# Designing a minibinder for a tyrosine phosphatase

A tryptophan, with its broad indole ring, marks this site on the protein tyrosine phosphatase of Leptonema illini. Nearby lie a proline-rich loop and a helix bearing glutamates. Nothing here is measured: all structures and outcomes come from computational prediction.

Target sequence: MKKISVLFLCTGNTCRSQMADGYLRGRYGDRFESHSSGSAPDLRKFSETNGVHPYALEMLKRYGIATEGLHSKLWTPYIKGEIPIDIVLTLCGSGRDELEEACPIFPGRAVKAHWGVDDPSHVKGTAEEIDRAFEDAFRIIRRRIDALAALPVETMSREELQREVLHIAAMA

Starting binder, 72 residues: GPPTVAEQLTNAGAFIRAFLRSDEAIERVSYDAVRARLERMLSGLEPEDRRKNVEHYMRLVRKRKAAWEAAQ

The predicted pose of the binder on its target:
Amino acid sequence: MKKISVLFLCTGNTCRSQMADGYLRGRYGDRFESHSSGSAPDLRKFSETNGVHPYALEMLKRYGIATEGLHSKLWTPYIKGEIPIDIVLTLCGSGRDELEEACPIFPGRAVKAHWGVDDPSHVKGTAEEIDRAFEDAFRIIRRRIDALAALPVETMSREELQREVLHIAAMA
Amino acid sequence: GPPTVAEQLTNAGAFIRAFLRSDEAIERVSYDAVRARLERMLSGLEPEDRRKNVEHYMRLVRKRKAAWEAAQ
């Protein structure tokens, strides 16, 4: 009856949060209402693809996931509570780089976890090395989302859900 | 008008990211001054949300300072 609403948040909203949003929406959209946004997106980036990194779109397409409607956007409606969210998952940095961890903590009472993933768009190298970085990041994202979807999220208490999303962060 | 909560969060993040990028700022850091600046920038947040964000950012500044010192 009620879908569980999830917001994937990173700074730019160009690749990690887009891949997460696309995956949850495409694989588990019957149970989850998926969203993504950025705390400080640069809307001039990737303008030809609505602010979405081309490699992020390619990863989703490789897994048969529709990409229509994915776009980079500022988090303002979510902060204002205009779009209610049950779970907020931040994807900024794995903890190796303080600059990458500099996402704000989303205000309010939503269940929250940091599912940090290194930004694959910062990897320097050949096109093959960059593609591999995107695939590795997407693998981590998929594992965590699959673990979330394996939970009986519709019937769990908020306290149980909070515990489990924190546990999932440690899996990768 | 005064900045919204969303704008305050965005602005504090931008401040901290610029701070973390600067070796000079990190070398000369005053933790009290950075905390006071963050408290002012986030004054529109509920107290617990402000506290969480300030402590989060202060942890990053301290971690970055330690990494800078270790690299000397």
């Amino acid at each position: 009856m009620k879908k569980i609403s999830v917001l994937f948040l990173c700074t730019g909203n160009t690749c990690r949060s887009q891949m997460a949003d696309g995956y949850l929406r495409g694989r588990y959209g019957d149970r989850f209402e998926s969203h993504s946004s950025g705390s400080a997106p640069d809307l001039r980036k990737f303008s030809e693809t609505n602010g979405v990194h081309p490699y992020a779109l390619e990863m989703l397409k490789r897994y048969g996931i529709a990409t229509e409607g994915l776009h980079s956007k500022l988090w303002t409606p979510y902060i204002k509570g205009e779009i209610p969210i049950d779970i907020v998952l931040t994807l900024c940095g794995s903890g190796r780089d303080e600059l990458e961890e500099a996402c704000p903590i989303f205000p309010g009472r939503a269940v929250k976890a940091h599912w940090g993933v290194d930004d694959p768009s910062h990897v320097k190298g050949t096109a093959e090395e960059i593609d591999r970085a995107f695939e590795d990041a997407f693998r981590i994202i998929r594992r965590r989302i699959d673990a979330l979807a394996a939970l009986p999220v519709e019937t769990m208490s908020r306290e149980e859900l909070q515990r489990e999303v924190l546990h999932i962060a440690a899996m990768a | 008008g005064p900045p919204t909560v969303a704008e305050q969060l965005t602005n504090a993040g931008a401040f901290i990211r610029a701070f973390l990028r600067s070796d000079e700022a990190i070398e000369r850091v005053s933790y009290d001054a950075v905390r006071a600046r963050l408290e002012r920038m986030l004054s529109g947040l509920e107290p617990e949300d402000r506290r969480k964000n300030v402590e989060h950012y202060m942890r990053l500044v301290r971690k970055r300072k330690a990494a800078w010192e270790a690299a000397q």

The binder's helix 1 lies against the target's W75, T76, I79 and L99, while its helix 4 follows the target from E98 to G108. Substitutions are always in the binder. Each candidate is made from the incumbent, the best design so far, and compared with it.

## Helix 4 and the proline-rich loop

Problem 1. Is Y57R bad news for binding?

Solution. Yes, predicted binding suffers badly. The binder's Y57 rests against the target's A102, C103 and P104, whereas arginine reaches only P104. The binder's R17 also loses its hydrogen bond to the A102 backbone. This uncharged stretch probably suits a flat ring better than a flexible, charged chain.

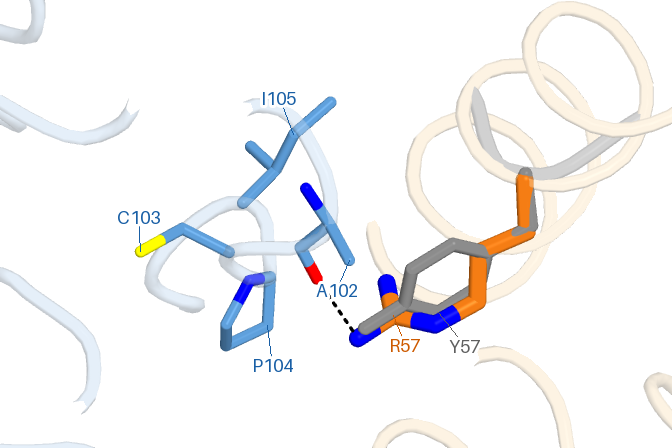
Y57R beside the target's A102, C103, P104 and I105, with the old side chain in gray, the new one in orange and target residues in blue. Throughout, dashed lines are the polar contacts of just the one model drawn; the text counts only contacts that most of the models share.

Problem 2. Does binding get worse or better with N53T, R59M and R64I?

Solution. Much worse, most likely. In the incumbent, N53 hydrogen-bonds to the target's I105 backbone, R59 forms a salt bridge with E101, and R64 leans on E98. The candidate cannot be placed reliably on the target, so its contacts are unknown and no single substitution can be blamed.

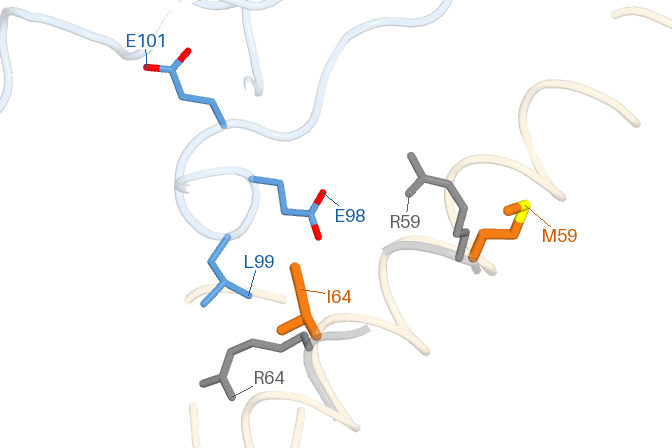
R64I and R59M with the target's E98, L99 and E101.

Problem 3. After N53Q, R59F and K63Y, does the binder attach better than before?

Solution. No, it is predicted to attach far less well. Q53 keeps the hydrogen bond to the target's I105 but not the packing. F59 finds no lasting partner, and Y63 trades lysine's contacts with the target's G95, E98 and E101 for L99. The binder shifts, losing hydrogen bonds from R17 and H56. Removing two positive charges beside glutamates may contribute.

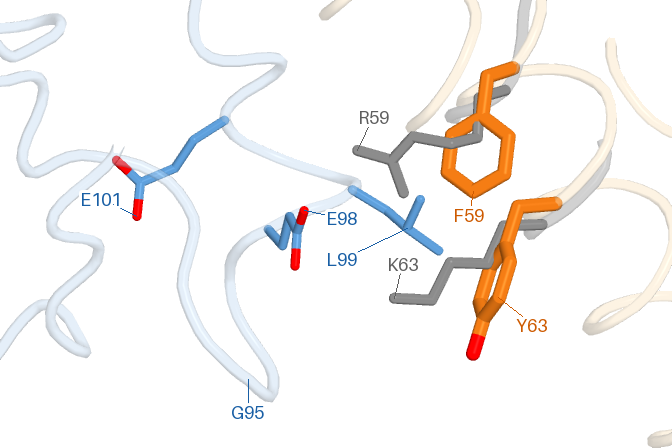
K63Y and R59F near the target's G95, E98, L99 and E101.

Problem 4. In which direction do L9N, D49E and Y57R shift affinity?

Solution. Downward; predicted affinity drops steeply, and the model finds no dependable placement. In the incumbent, L9 nestles among the target's W75, P104 and P107, and D49 touches P107 and hydrogen-bonds to the G108 backbone. Y57R is already damaging alone, so this says little about its companions.

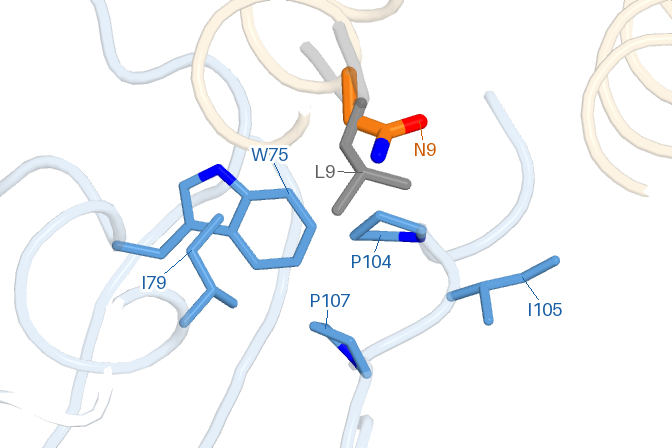
L9N among the target's W75, I79, P104, I105 and P107.

Problem 5. If we introduce R59M, does binding go down?

Solution. No, predicted binding goes up, and this candidate becomes the incumbent. Methionine gives up the salt bridge to the target's E101 and only grazes E98. The binder's R17 now engages E101 and L60 reaches L99, while T10 loses its hydrogen bonds to the target's S39 and W75. These exchanges do not clearly explain the gain, but the bridge appears dispensable.

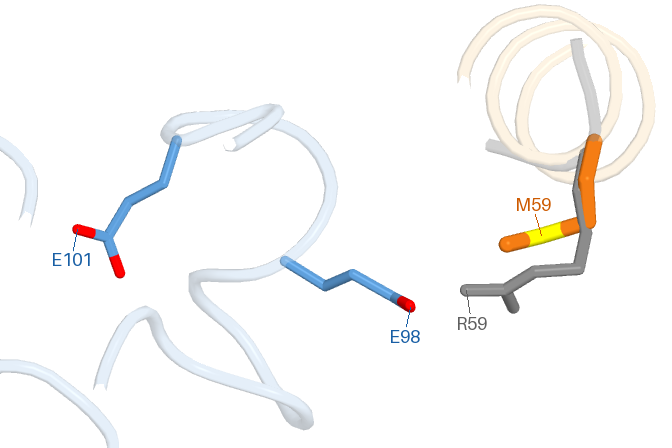
R59M beside the target's E98 and E101.

## Helix 1 and the tryptophan

Problem 6. Are V5N, L9I and R17E bad news for binding?

Solution. Yes, predicted binding suffers severely, and the binder's position becomes uncertain. In the incumbent, V5 touches the target's I79, L9 meets W75 and P107, and R17 lies against E100 and E101. A negative charge near those glutamates is a plausible problem, but so is a polar residue against I79 or altered branching at position 9.

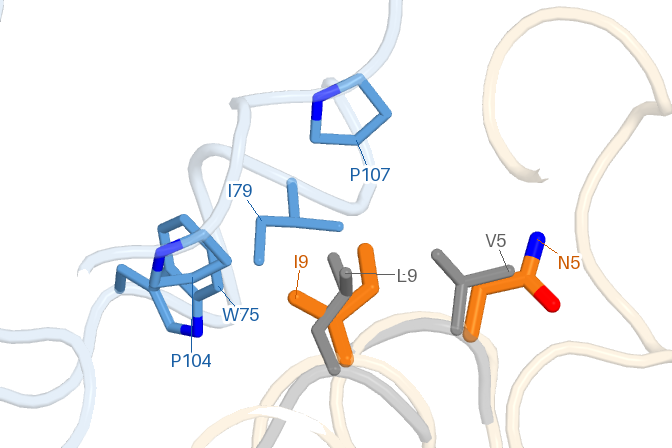
L9I and V5N near the target's W75, I79, P104 and P107.

Problem 7. Does binding get worse or better with L9E?

Solution. Far worse, most likely. Leucine packs against the target's W75 and P107; with glutamate, no trustworthy complex emerges. Burying a carboxylate costs it its surrounding water, and these largely nonpolar rings probably offer little in return.

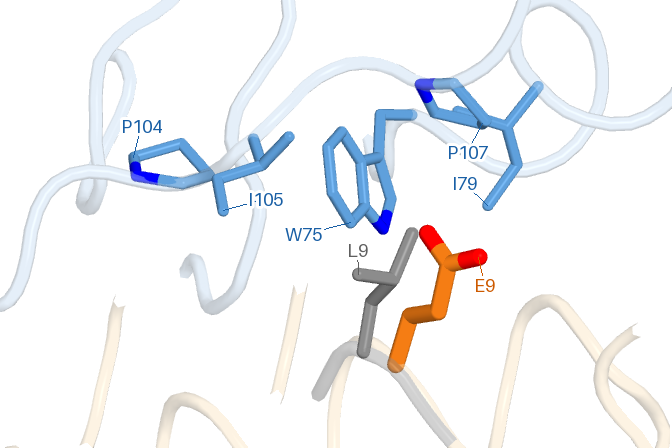
L9E with the target's W75, I79, P104, I105 and P107.

## Where both helices meet the loop

Problem 8. After E24P, Y57F and M59R, does the binder attach better than before?

Solution. Yes, it is predicted to attach better, and the new incumbent carries all three substitutions. F57, a tyrosine without the hydroxyl, adds the target's C103 to the contacts with A102 and P104. The restored R59 merely brushes E101, and position 24, in helix 2, stays clear of the target. The binder's L9 regains P104, and T10 reaches the target's S39 and A40. A better-seated ring is plausible, but no substitution can take the credit alone.

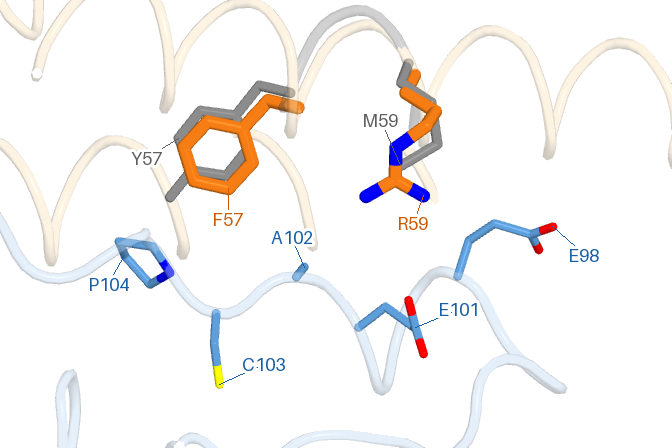
Y57F and M59R with the target's E98, E101, A102, C103 and P104.

Problem 9. In which direction do G13A, F57H and A67E shift affinity?

Solution. Downward; affinity likely drops. The binder's G13 scarcely meets the target's A102 and P104, and alanine there presses on P104. The smaller, more polar H57 only skims the loop that phenylalanine covers, while E67 grazes L99. The binder's T10 loses the target's A40 and W75. Looser ring packing and crowding at position 13 are both possible causes.

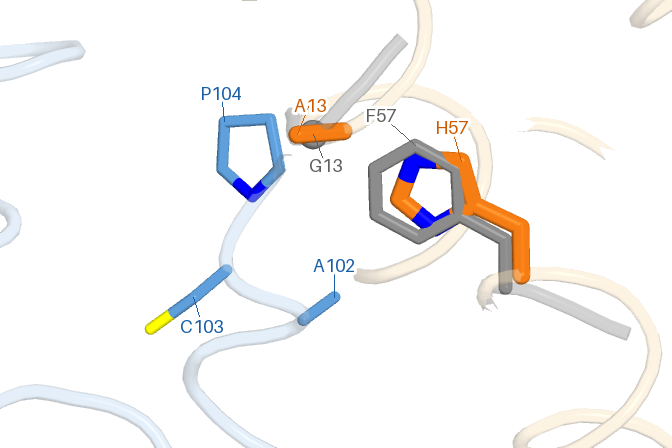
F57H and G13A against the target's A102, C103 and P104.

Problem 10. If we introduce G13Y, D49V and F57W, does binding go down?

Solution. Yes, predicted binding drops sharply. Y13 hydrogen-bonds to the target's S39 and spreads across W75 and A102 to P104. W57 bonds to the A102 backbone but leaves C103, and V49 keeps P107 without the bond to G108. The binder's V5, A6 and T10 each lose a contact, suggesting that the added bulk displaces helix 1. New contacts need not mean a better fit.

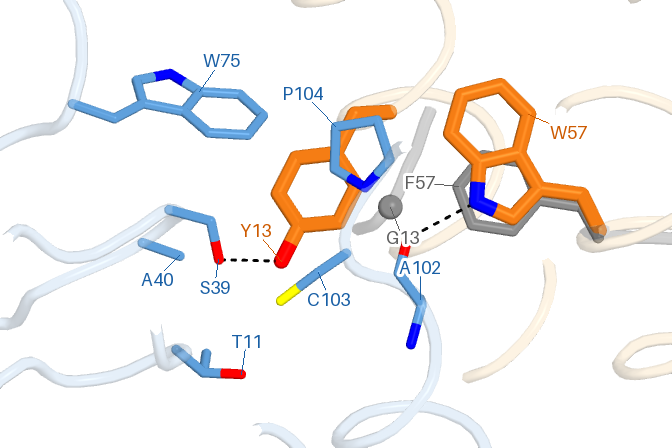
G13Y and F57W among the target's S39, W75, A102, C103 and P104.

## Across the binding face and its margins

Problem 11. Is V5L bad news for binding?

Solution. No, the prediction is neutral, and the incumbent stays. Valine packs against the target's I79, which the longer leucine only just reaches. This peripheral contact seems to tolerate either nonpolar side chain.

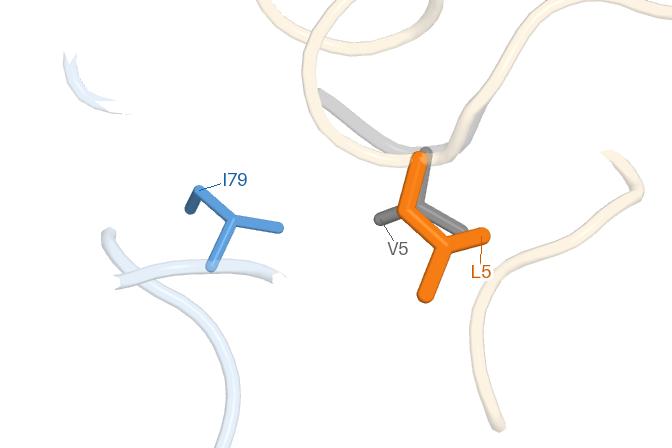
V5L next to the target's I79.

Problem 12. Does binding get worse or better with R17Q, H56N and R64S?

Solution. Much worse, most likely. Q17 hydrogen-bonds to the target's backbone at E100 and A102 but lacks arginine's packing on L99 and A102. N56 keeps C103 and I105 but loses histidine's bond to the E101 backbone, and S64 falls short of E98. These smaller side chains may cover too little surface, and two positive charges vanish near an acidic patch.

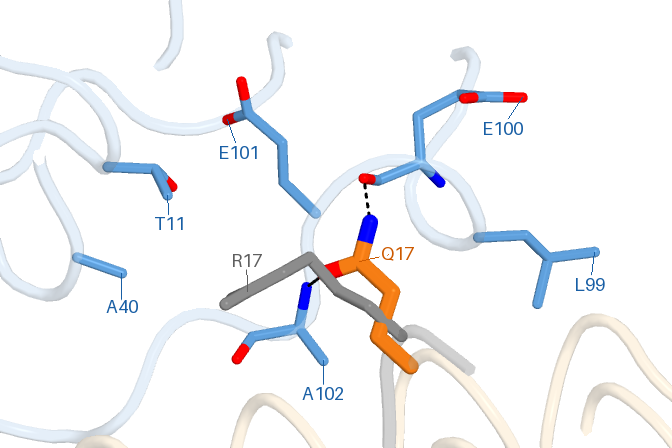
R17Q near the target's L99, E100, E101 and A102.

Problem 13. After N53Q, L60I and K63R, does the binder attach better than before?

Solution. No, it is expected to attach far less well. Q53 keeps its hold on the target's I105 and adds P104. I60 touches L99 in place of leucine's E98, E101 and A102. R63 forms a salt bridge with E98 but loses the bond to the G95 backbone. Isoleucine branches closer to the backbone and may fit poorly here, though its effect is not isolated.

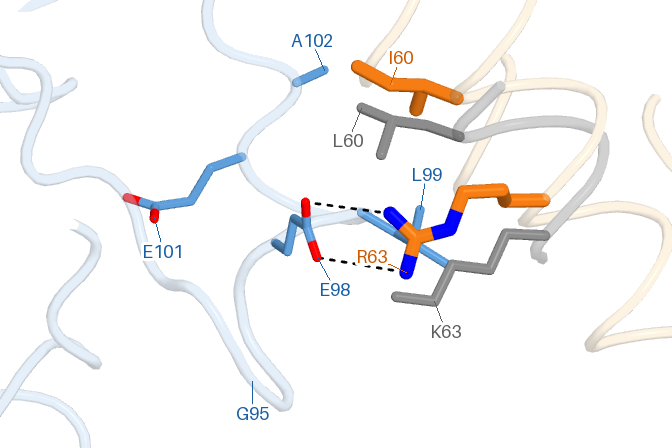
L60I and K63R with the target's G95, E98, L99, E101 and A102.

Problem 14. In which direction do A6T, I16V and R17Y shift affinity?

Solution. Downward, and the predicted drop is large. T6 keeps the target's T76 but loses I79, while V16, like isoleucine, hardly touches A102. Y17 retains L99 but loses arginine's packing and hydrogen bond at A102. The binder's V5 and T10 also shed contacts, so helix 1 probably sits less snugly.

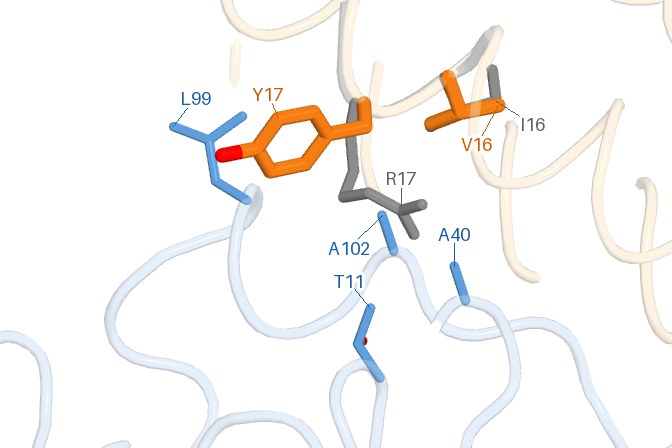
R17Y and I16V near the target's T11, A40, L99 and A102.

Problem 15. If we introduce G13L, does binding go down?

Solution. Yes, predicted binding drops. Leucine packs against the target's C103 and P104, where glycine makes almost no contact. However, the binder's L9 loses P104, and T10 loses the target's S39 and A40. Glycine probably lets helix 1 lie close, which also fits the losses in the candidates carrying A13 and Y13.

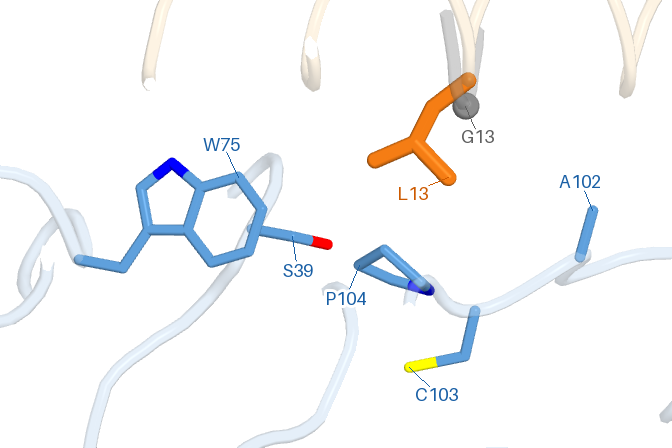
G13L among the target's S39, W75, A102, C103 and P104.

Problem 16. Is D32A bad news for binding?

Solution. No, predicted binding is about the same, and the incumbent is kept. Position 32, in helix 3, makes no sustained contact with the target as either residue. Elsewhere, the binder's R59 gains a salt bridge with the target's E98 and T10 loses A40, with no evident net effect.

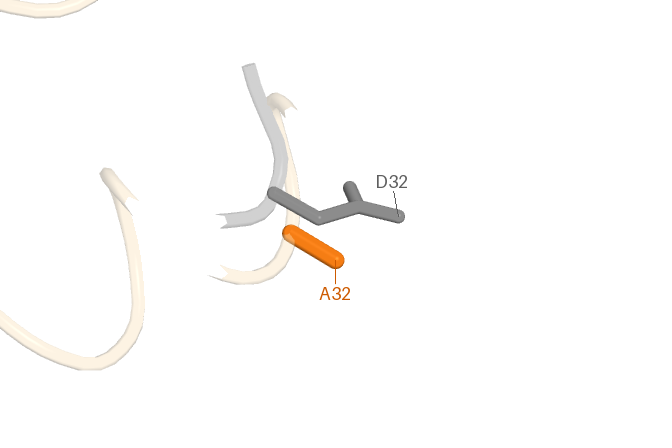
D32A, with no target residue close enough to be drawn.

Problem 17. Does binding get worse or better with L9S?

Solution. Far worse, most likely, with no convincing placement of the binder. Leucine fills the space among the target's W75, P104 and P107, and serine is probably too small and polar to do so. Together with L9E, this suggests that the position needs nonpolar bulk.

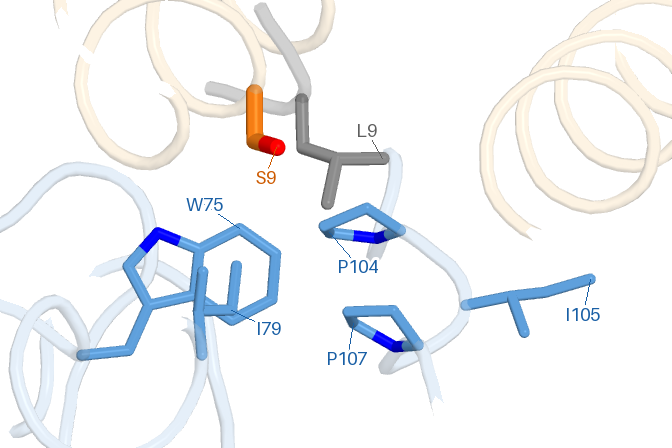
L9S with the target's W75, I79, P104, I105 and P107.

## What this target wants from a binder

The best design is candidate 8, which differs from the start only by E24P and Y57F, since position 59 returns to arginine. It is predicted to bind far better than the start, with a confidently modelled interface.

Final sequence: GPPTVAEQLTNAGAFIRAFLRSDPAIERVSYDAVRARLERMLSGLEPEDRRKNVEHFMRLVRKRKAAWEAAQ

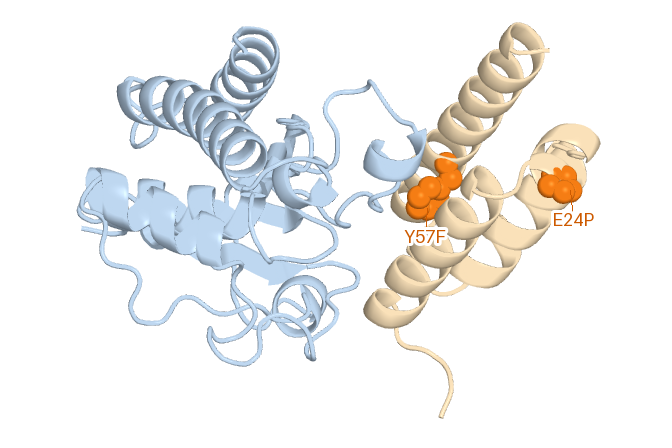
The final complex, with the target in pale blue, the binder in pale orange and the side chains changed from the start, E24P and Y57F, as orange spheres.

The predictions favor nonpolar packing around the target's P104. That means leucine at binder position 9, against W75 and the prolines, and an aromatic ring at 57, with phenylalanine in the best design. They favor glycine at 13, apparently to leave room.

Around this core, the favored design hydrogen-bonds to the target's backbone through T10, R17, D49, N53, H56 and K63. It also sets L20, L60 and R64 against the target's E98, and small nonpolar residues at 5 and 6 against I79. These positions are changed mostly in groups, or not at all, so their individual requirements are less certain. Position 5 accepts leucine, 32 accepts alanine, and 59 needs no salt bridge.

The predictions argue against polar or charged residues at 9, arginine at 57 and added bulk at 13. They also warn against adding a contact that disturbs the packing of its neighbours.